The target is a ferritin-like diiron domain-containing protein from Spiroplasma.

Target sequence: MDKLILSNLQDYINEHIKMQFKCFNLSKKCDEMGYPGFTHFFQVQAQDEFLHQRRIMNYLLDKGENYEISLIEVDKPQLNTIEDILKEYIKCRSHFAKITDEFTNNAKEKADFTTVKFYEWFAIDFFEEISETNDLLDWIKMSNGNHYAIDKKVSTRENPDTLAVVDPFAPHKD

Starting nanobody, numbered sequentially along the chain: QVQLVESGGGLVQAGGSLRLSCAASGSDEFIPVMGWYRQAPGKQRELVAAIIGSYFTYYADSVKGRFTLSRDNAKNTVYLQMNSLKPEDTAVYYCNVFEDGSYWGQGTQVTVSS

Structure prediction before any mutation:
């Protein structure tokens, strides 16, 4: 594997670890505001980020490559409403879309088409996650700020399917 | 905040072509998702095509092979090339981009006559 592409994938693991810890911080903020449903929602999203890390790790191990966990730093922005929290989450997901595009471009330039295909799963995931979060914001707006109605809706969010990380190329379940 | 300017709609005969464009202003940053939705009279708005980053595109089944989505990252502009147009493609077409939230254009009318 090209050294740049390997470095990009190693950075990608660390970005997903950072996102996992970000989700735990957002969950704690939801708990402080009295929203058990959103607390659960972000714990599920943190578990999902852990599975993303395993998917990348398994890809590197299948290629006979190594990875290293770096120093993880997670910011603590001022967030006062559920809307602030959801917008912060969207901003983090948009960051992933930007770095995924950069890393995909690097893989294409090196003719590493297997790694280009590997990134496609994550690009689709970001689109789905951003769309879902925007739907939650729209529903809060349509409910005239009835956060508890939306909190109850997200309280039933299912845990992610762990089978998807055994094969780094397994498709989205839907 | 992001503002969208759409252009390129109009009246065309069946089998014809149109090119829609949507320029996003108010952000100097790369916009992660750009795309087009459409709404025909009496129907719900539906996704037509989206480009995720620079490389991954999604097309609704009804437009695959006929429509091509592309973007110019330097101009934050997305283009929809619509070929082999059919009367059922008649709708208001809305540009949609996603950055720190969802932003919508005002819509541009596409009318395909038989």
């Amino acid at each position: 594997m090209d050294k740049l592409i390997l470095s990009n994938l190693q950075d990608y693991i660390n970005e997903h670890i950072k996102m996992q810890f970000k989700c735990f911080n957002l969950s704690k903020k939801c708990d402080e505001m009295g929203y058990p449903g959103f607390t659960h929602f972000f714990q599920v999203q943190a578990q999902d980020e852990f599975l993303h890390q395993r998917r990348i790790m398994n890809y590197l191990l299948d290629k006979g490559e190594n990875y290293e966990i770096s120093l993880i730093e997670v910011d603590k922005p001022q967030l006062n409403t559920i809307e602030d929290i959801l917008k912060e989450y969207i901003k983090c997901r948009s960051h992933f879309a930007k770095i995924t595009d950069e890393f995909t471009n690097n893989a294409k330039e090196k003719a590493d088409f297997t790694t280009v295909k590997f990134y496609e799963w994550f690009a689709i995931d970001f689109f789905e996650e951003i769309s879902e979060t925007n739907d939650l914001l729209d529903w809060i707006k349509m409910s005239n700020g009835n956060h508890y109605a939306i909190d109850k809706k997200v309280s039933t969010r299912e845990n992610p399917d762990t089978l998807a990380v055994v094969d780094p190329f397994a498709p989205h379940k839907d | 905040q992001v503002q969208l300017v759409e252009s390129g709609g109009g009246l065309v005969q069946a089998g014809g072509s149109l090119r829609l464009s949507c320029a996003a202003s108010g952000s100097d940053e790369f916009i992660p998702v750009m795309g087009w939705y459409r709404q025909a009279p009496g129907k719900q708005r539906e996704l037509v095509a989206a480009i995720i980053g620079s490389y991954f595109t999604y097309y609704a089944d009804s437009v695959k092979g006929r429509f091509t989505l592309s973007r110019d990252n330097a101009k934050n502009t997305v283009y929809l090339q619509m070929n082999s147009l059919k009367p059922e493609d008649t709708a208001v077409y809305y540009c949609n981009v996603f950055e720190d939230g969802s932003y919508w254009g005002q819509g541009t009318q596409v009318t395909v006559s038989s």

Nothing here is measured in a lab: every structure and outcome is a computed prediction.

## Design 1

What does Y55R+D100G+G101E do to the starting binder? Y55, in CDR2, lies against target T104, N105 and K108 and hydrogen-bonds to N105, while D100 and G101, in CDR3, graze target I90.

Predicted affinity is far lower, and no reliable pose emerges. Arginine may be repelled by target K108, though any of the swaps could be responsible. The start remains the running best.

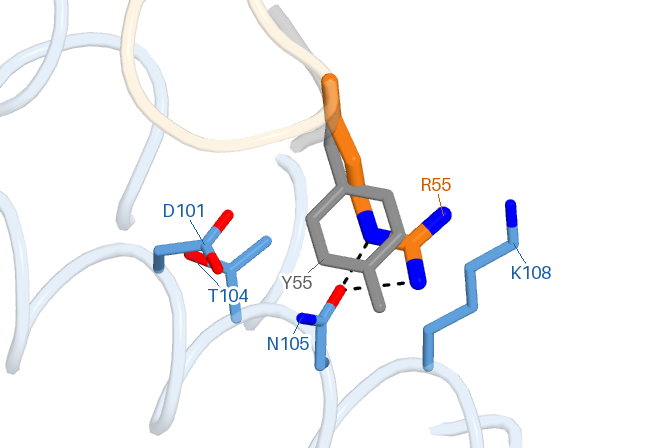
Y55R is shown near target T104, N105 and K108, with the old side chain gray, the new one orange and target residues blue. The close-ups each come from a single predicted structure, whose polar contacts are dashed; a bond that most other predictions lack is treated as absent in the text.

## Design 2

How does S54T+F56Y+I98's counterpart change, F98I, play out? Binder S54 hydrogen-bonds to target D101, F56 rests on target T104, Y119, E120 and A123, and F98 covers target I90, I130 and N134.

The modelled interface improves, making this the running best. T54 adds a hydrogen bond to target N105, Y56 bonds to the backbone of target V116 and E120, and I98 meets target S94. The added polar anchoring plausibly helps, although no swap is tested alone.

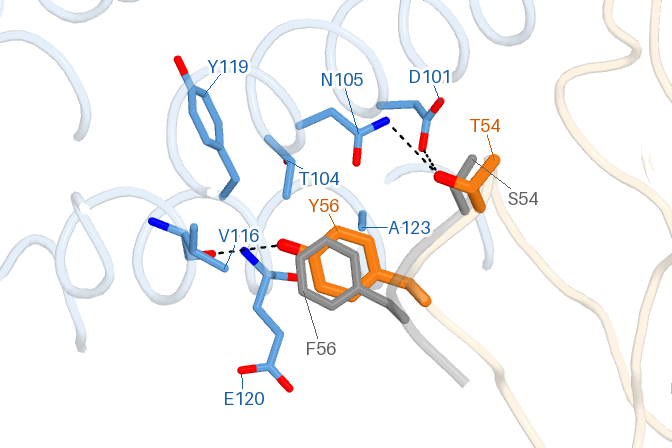
F56Y and S54T are shown with target D101, N105, V116 and E120.

## Design 3

What follows from F30N+I52W? Binder F30, in CDR1, leans on target D101, and I52, in CDR2, on target F127.

The pair is predicted to weaken binding greatly and is dropped. N30 finds no lasting partner. W52 spreads over target A97, T100, A123, F126 and F127, but binder T54 loses its bonds to target D101, so the bulky ring may displace that anchor.

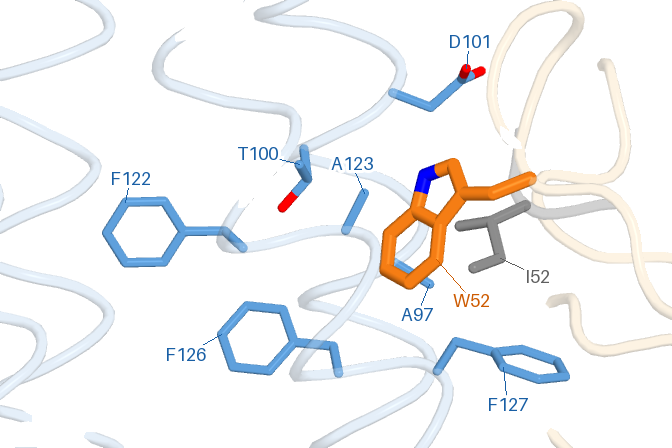
I52W is shown among target A97, T100, A123, F126 and F127.

## Design 4

How does the binder take Y55D+Y56G+I98H? Its two tyrosines cover the target around T104, V116 and E120, and its I98 contacts target I90, S94 and I130.

The modelled interface deteriorates sharply, leaving no dependable pose, so design 2 stays. Removing two rings and making a hydrophobic contact more polar probably sacrifices too much packing.

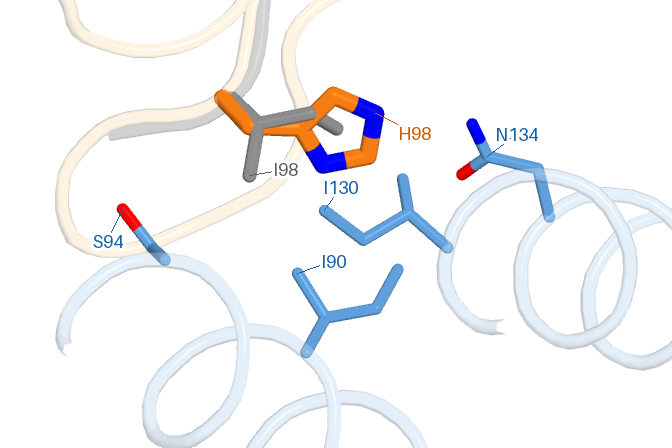
I98H is overlaid on the earlier pose beside target I90, S94 and I130.

## Design 5

What about G53A+G101A, which adds two methyl groups? Binder G53 only brushes target D101, and binder G101 only brushes target I90.

Predicted affinity is much lower, with no settled pose, and both glycines stay. Such faint contacts do not explain this; one or both loops may need a backbone shape that glycine adopts most easily.

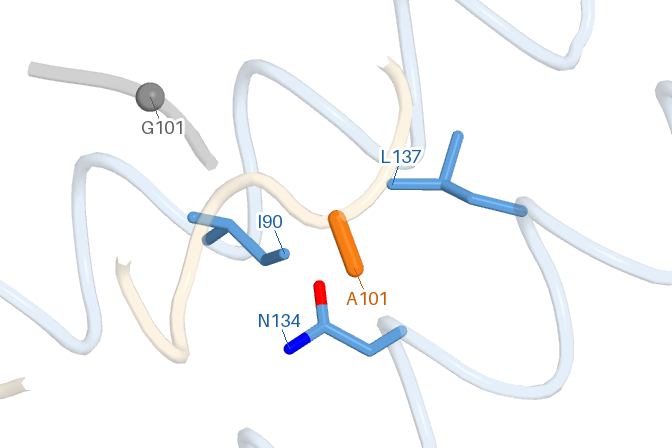
G101A is overlaid on the earlier pose near target I90, N134 and L137.

## Design 6

Where does G53K+Y58V+N96F+D100S lead? Binder Y58 lies on target F127 and N96 hydrogen-bonds to target N134, while G53 and D100 skim target D101 and K91, respectively.

The set is predicted to diminish binding severely, yields no credible pose and is discarded. Losing G53 is again a suspect, alongside the removal of a ring and a polar contact.

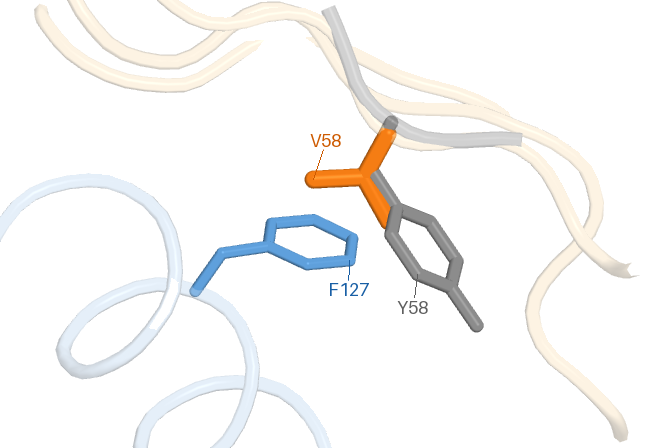
Y58V is overlaid on the earlier pose next to target F127.

## Design 7

What is the effect of P32V+Y58K+I98F? Binder P32, in CDR1, sits against target A97 and K98, Y58 against target F127, and I98 against target I90, S94 and I130.

Predicted affinity is lower, so design 2 holds. V32 keeps proline's partners, K58 forms a salt bridge with target E128, and F98 lies on target F127 and I130. However, binder Y37 and N96 lose hydrogen bonds to target N134, which may outweigh the new bridge.

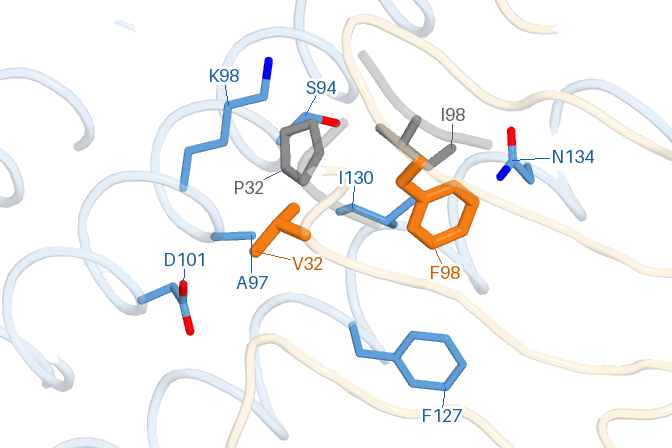
I98F and P32V are shown with target A97, K98, F127 and I130.

## Design 8

How does F30W+A50Y+Y58K+N96M fare? Binder F30 touches target D101, A50 and Y58 both meet target F127, and N96 bonds to target N134.

These swaps are predicted to weaken binding drastically, and none is kept. No trustworthy pose remains to inspect, but a tyrosine may not fit where alanine meets the target's ring.

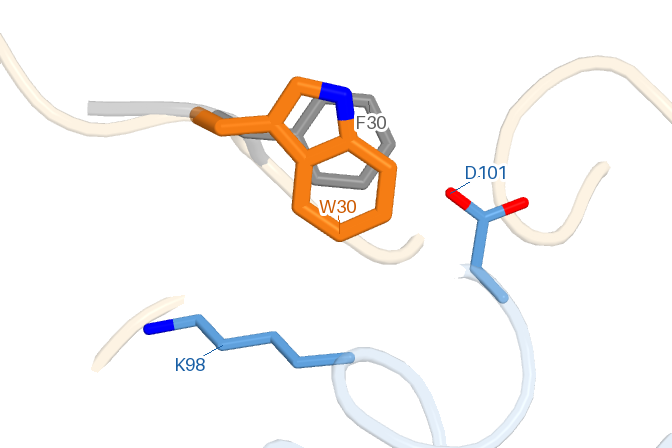
F30W is overlaid on the earlier pose beside target K98 and D101.

## Design 9

What comes of T54S+Y56E+I98L? Binder T54 bonds to target D101 and N105, Y56 nestles against target T104, E120 and A123, and I98 touches target I90, S94 and I130.

The modelled interface deteriorates badly, without a clear pose, and design 2 stands. The start already has serine at 54 and leucine resembles isoleucine, so the likeliest cause is a glutamate placed beside target E120.

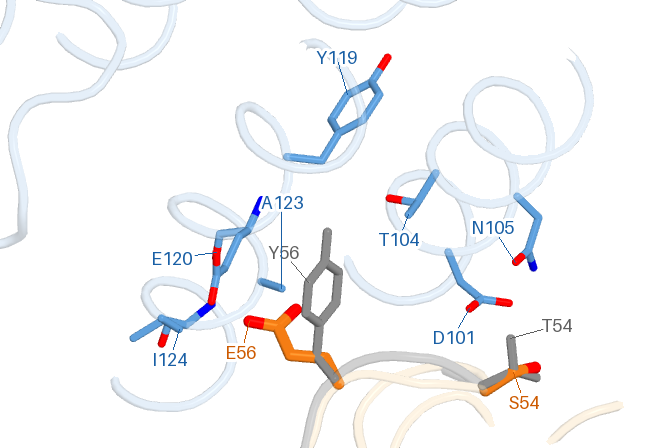
Y56E and T54S are overlaid on the earlier pose near target D101, N105 and E120.

## Design 10

What does E99D+D100G do in CDR3? The backbone of binder E99 hydrogen-bonds to target S94, and D100 makes only glancing contact with target K91.

This pair is predicted to boost binding and becomes the running best. The backbone bond to target S94 passes to G100, while binder I52 and Y56 regain target A123 and Y119, respectively. Glycine may let the loop settle more comfortably. D100G also appears in design 1, so the other swaps there probably cause that loss.

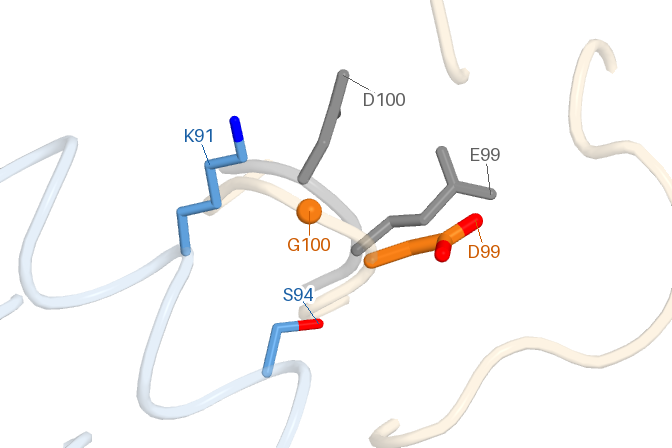
D100G and E99D are shown with target K91 and S94.

## Design 11

How does the new running best respond to A50W+G100T? Binder A50 touches target F127, and G100 makes the backbone bond to target S94.

Predicted affinity is far lower, and design 10 is retained. The pose shifts: W50 still meets target F127, but T100 loses the S94 bond and merely grazes target I90. Extra bulk at either site could be pushing the binder aside.

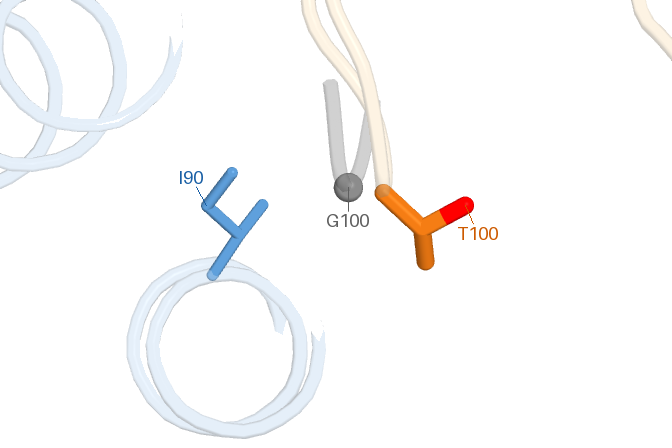
G100T is shown near target I90, with the old binder overlaid on the new pose.

## Design 12

What happens with F30R+I52F+Y56I+I98F? Binder F30 now just skims target D101, I52 contacts target A97, A123, F126 and F127, Y56 bonds to target T104, V116 and E120, and I98 touches target S94 and I130.

Predicted affinity is essentially unchanged, so design 10 stays. R30 forms a salt bridge with target D101, F52 and F98 pack more broadly, and I56 keeps hydrophobic contact but lacks tyrosine's hydrogen bonds. Binder T54 also loses its backbone bond to target D101. Gains and losses seem to cancel.

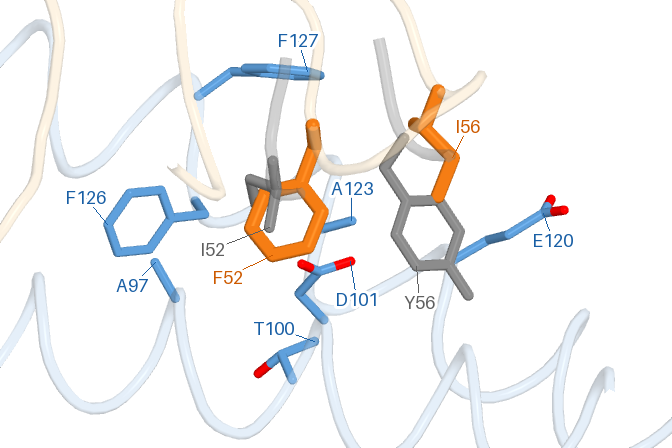
I52F and Y56I are shown among target A97, E120, A123 and F127.

## Design 13

And what of A50Q+G100D? Binder A50 faces target F127, while G100 bonds through its backbone to target S94.

The pair is predicted to diminish binding heavily, gives no reliable pose and is set aside. Earlier designs dock with aspartate at 100, so suspicion falls more on crowding by Q50.

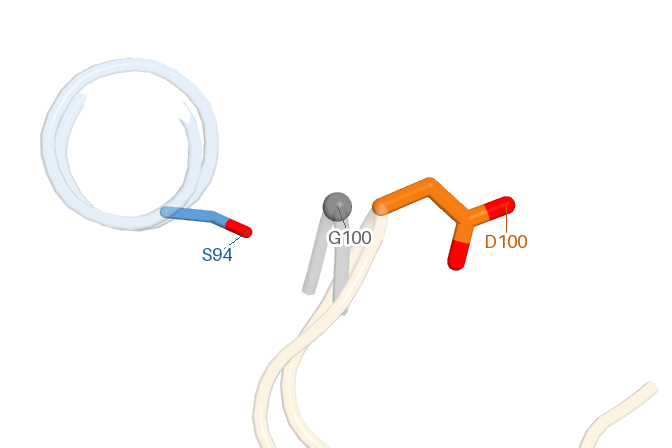
G100D is overlaid on the earlier pose beside target S94.

## Design 14

What does Y55R+Y56R change? Binder Y55 rests on target K108 and V116, and Y56 on target T104, Y119, E120 and A123.

The modelled interface deteriorates steeply, with no convincing pose, and both tyrosines stay. Although target E120 offers an opposite charge, flexible arginines probably cannot reproduce the rings' packing.

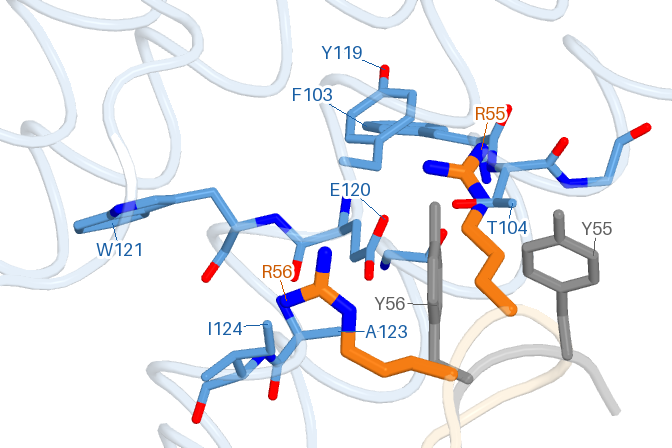
Y56R and Y55R are overlaid on the earlier pose near target T104, Y119 and E120.

## Design 15

How does P32V+V33A+Y58K+S102Q turn out? Binder P32 contacts target A97 and K98, V33 target F126, and Y58 target F127, while S102 touches target I90 and bonds to target N134.

The combination is predicted to strengthen binding and becomes the running best. In a shifted pose, V32 and A33 both reach target F127, K58 pairs with target E128, and Q102 bonds to target N134 and D135, though binder R45 loses its salt bridge to target D138. P32V and Y58K also occur in design 7, so their value probably depends on the accompanying residues.

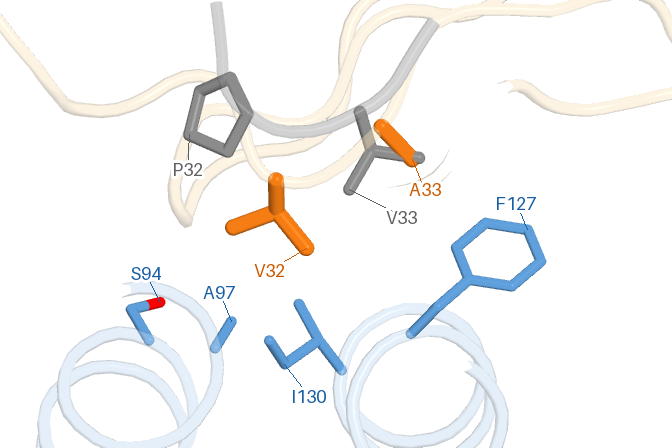
P32V and V33A are shown with target A97, F127 and I130, the old binder overlaid on the new pose.

## Design 16

What does A50L+I52V+G53Y+Y55I bring to CDR2? Binder A50 and I52 touch target F127, I52 also meets target A123 and I124, G53 grazes target D101, and Y55 covers target T104, N105 and K108.

Predicted affinity is much lower, and the swaps are dropped. Y53 gains target A97, D101 and A123, but I55 keeps only target T104, V52 loses target I124, and binder L47 leaves target F127. The new ring apparently cannot make up for those losses.

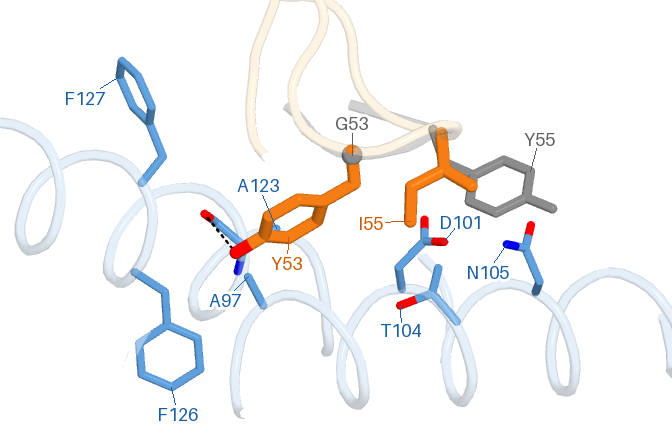
Y55I and G53Y are shown among target A97, D101, T104 and A123.

## What this target wants

Design 15 is the overall best, with far higher predicted affinity than the start. It carries S54T+F56Y+F98I, E99D+D100G and P32V+V33A+Y58K+S102Q.

Final sequence: QVQLVESGGGLVQAGGSLRLSCAASGSDEFIVAMGWYRQAPGKQRELVAAIIGTYYTKYADSVKGRFTLSRDNAKNTVYLQMNSLKPEDTAVYYCNVIDGGQYWGQGTQVTVSS

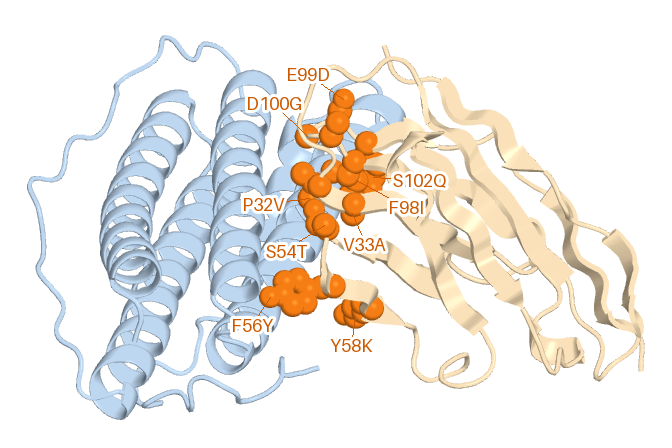
The whole final complex shows the target in pale blue, the binder in pale orange and the side chains that differ from the start as orange spheres.

The predictions favor compact hydrophobic side chains around target F127, supplied by binder V32, A33, L47, A50, I52 and I98, with F30 covering target A97, K98 and D101. They favor tyrosines at binder 55 and 56, which combine packing with hydrogen bonds from target T104 to A123. Polar anchors complete the interface: binder T54 to target D101, K58 to target E128, G100's backbone to target N134, and Q102 to target N134 and D135.

The predictions argue against enlarging binder A50, replacing G53, G101 or N96, putting tryptophan at 52, or placing a charge at 55 or 56. Since every design changes several residues at once, these preferences are inferences from combinations.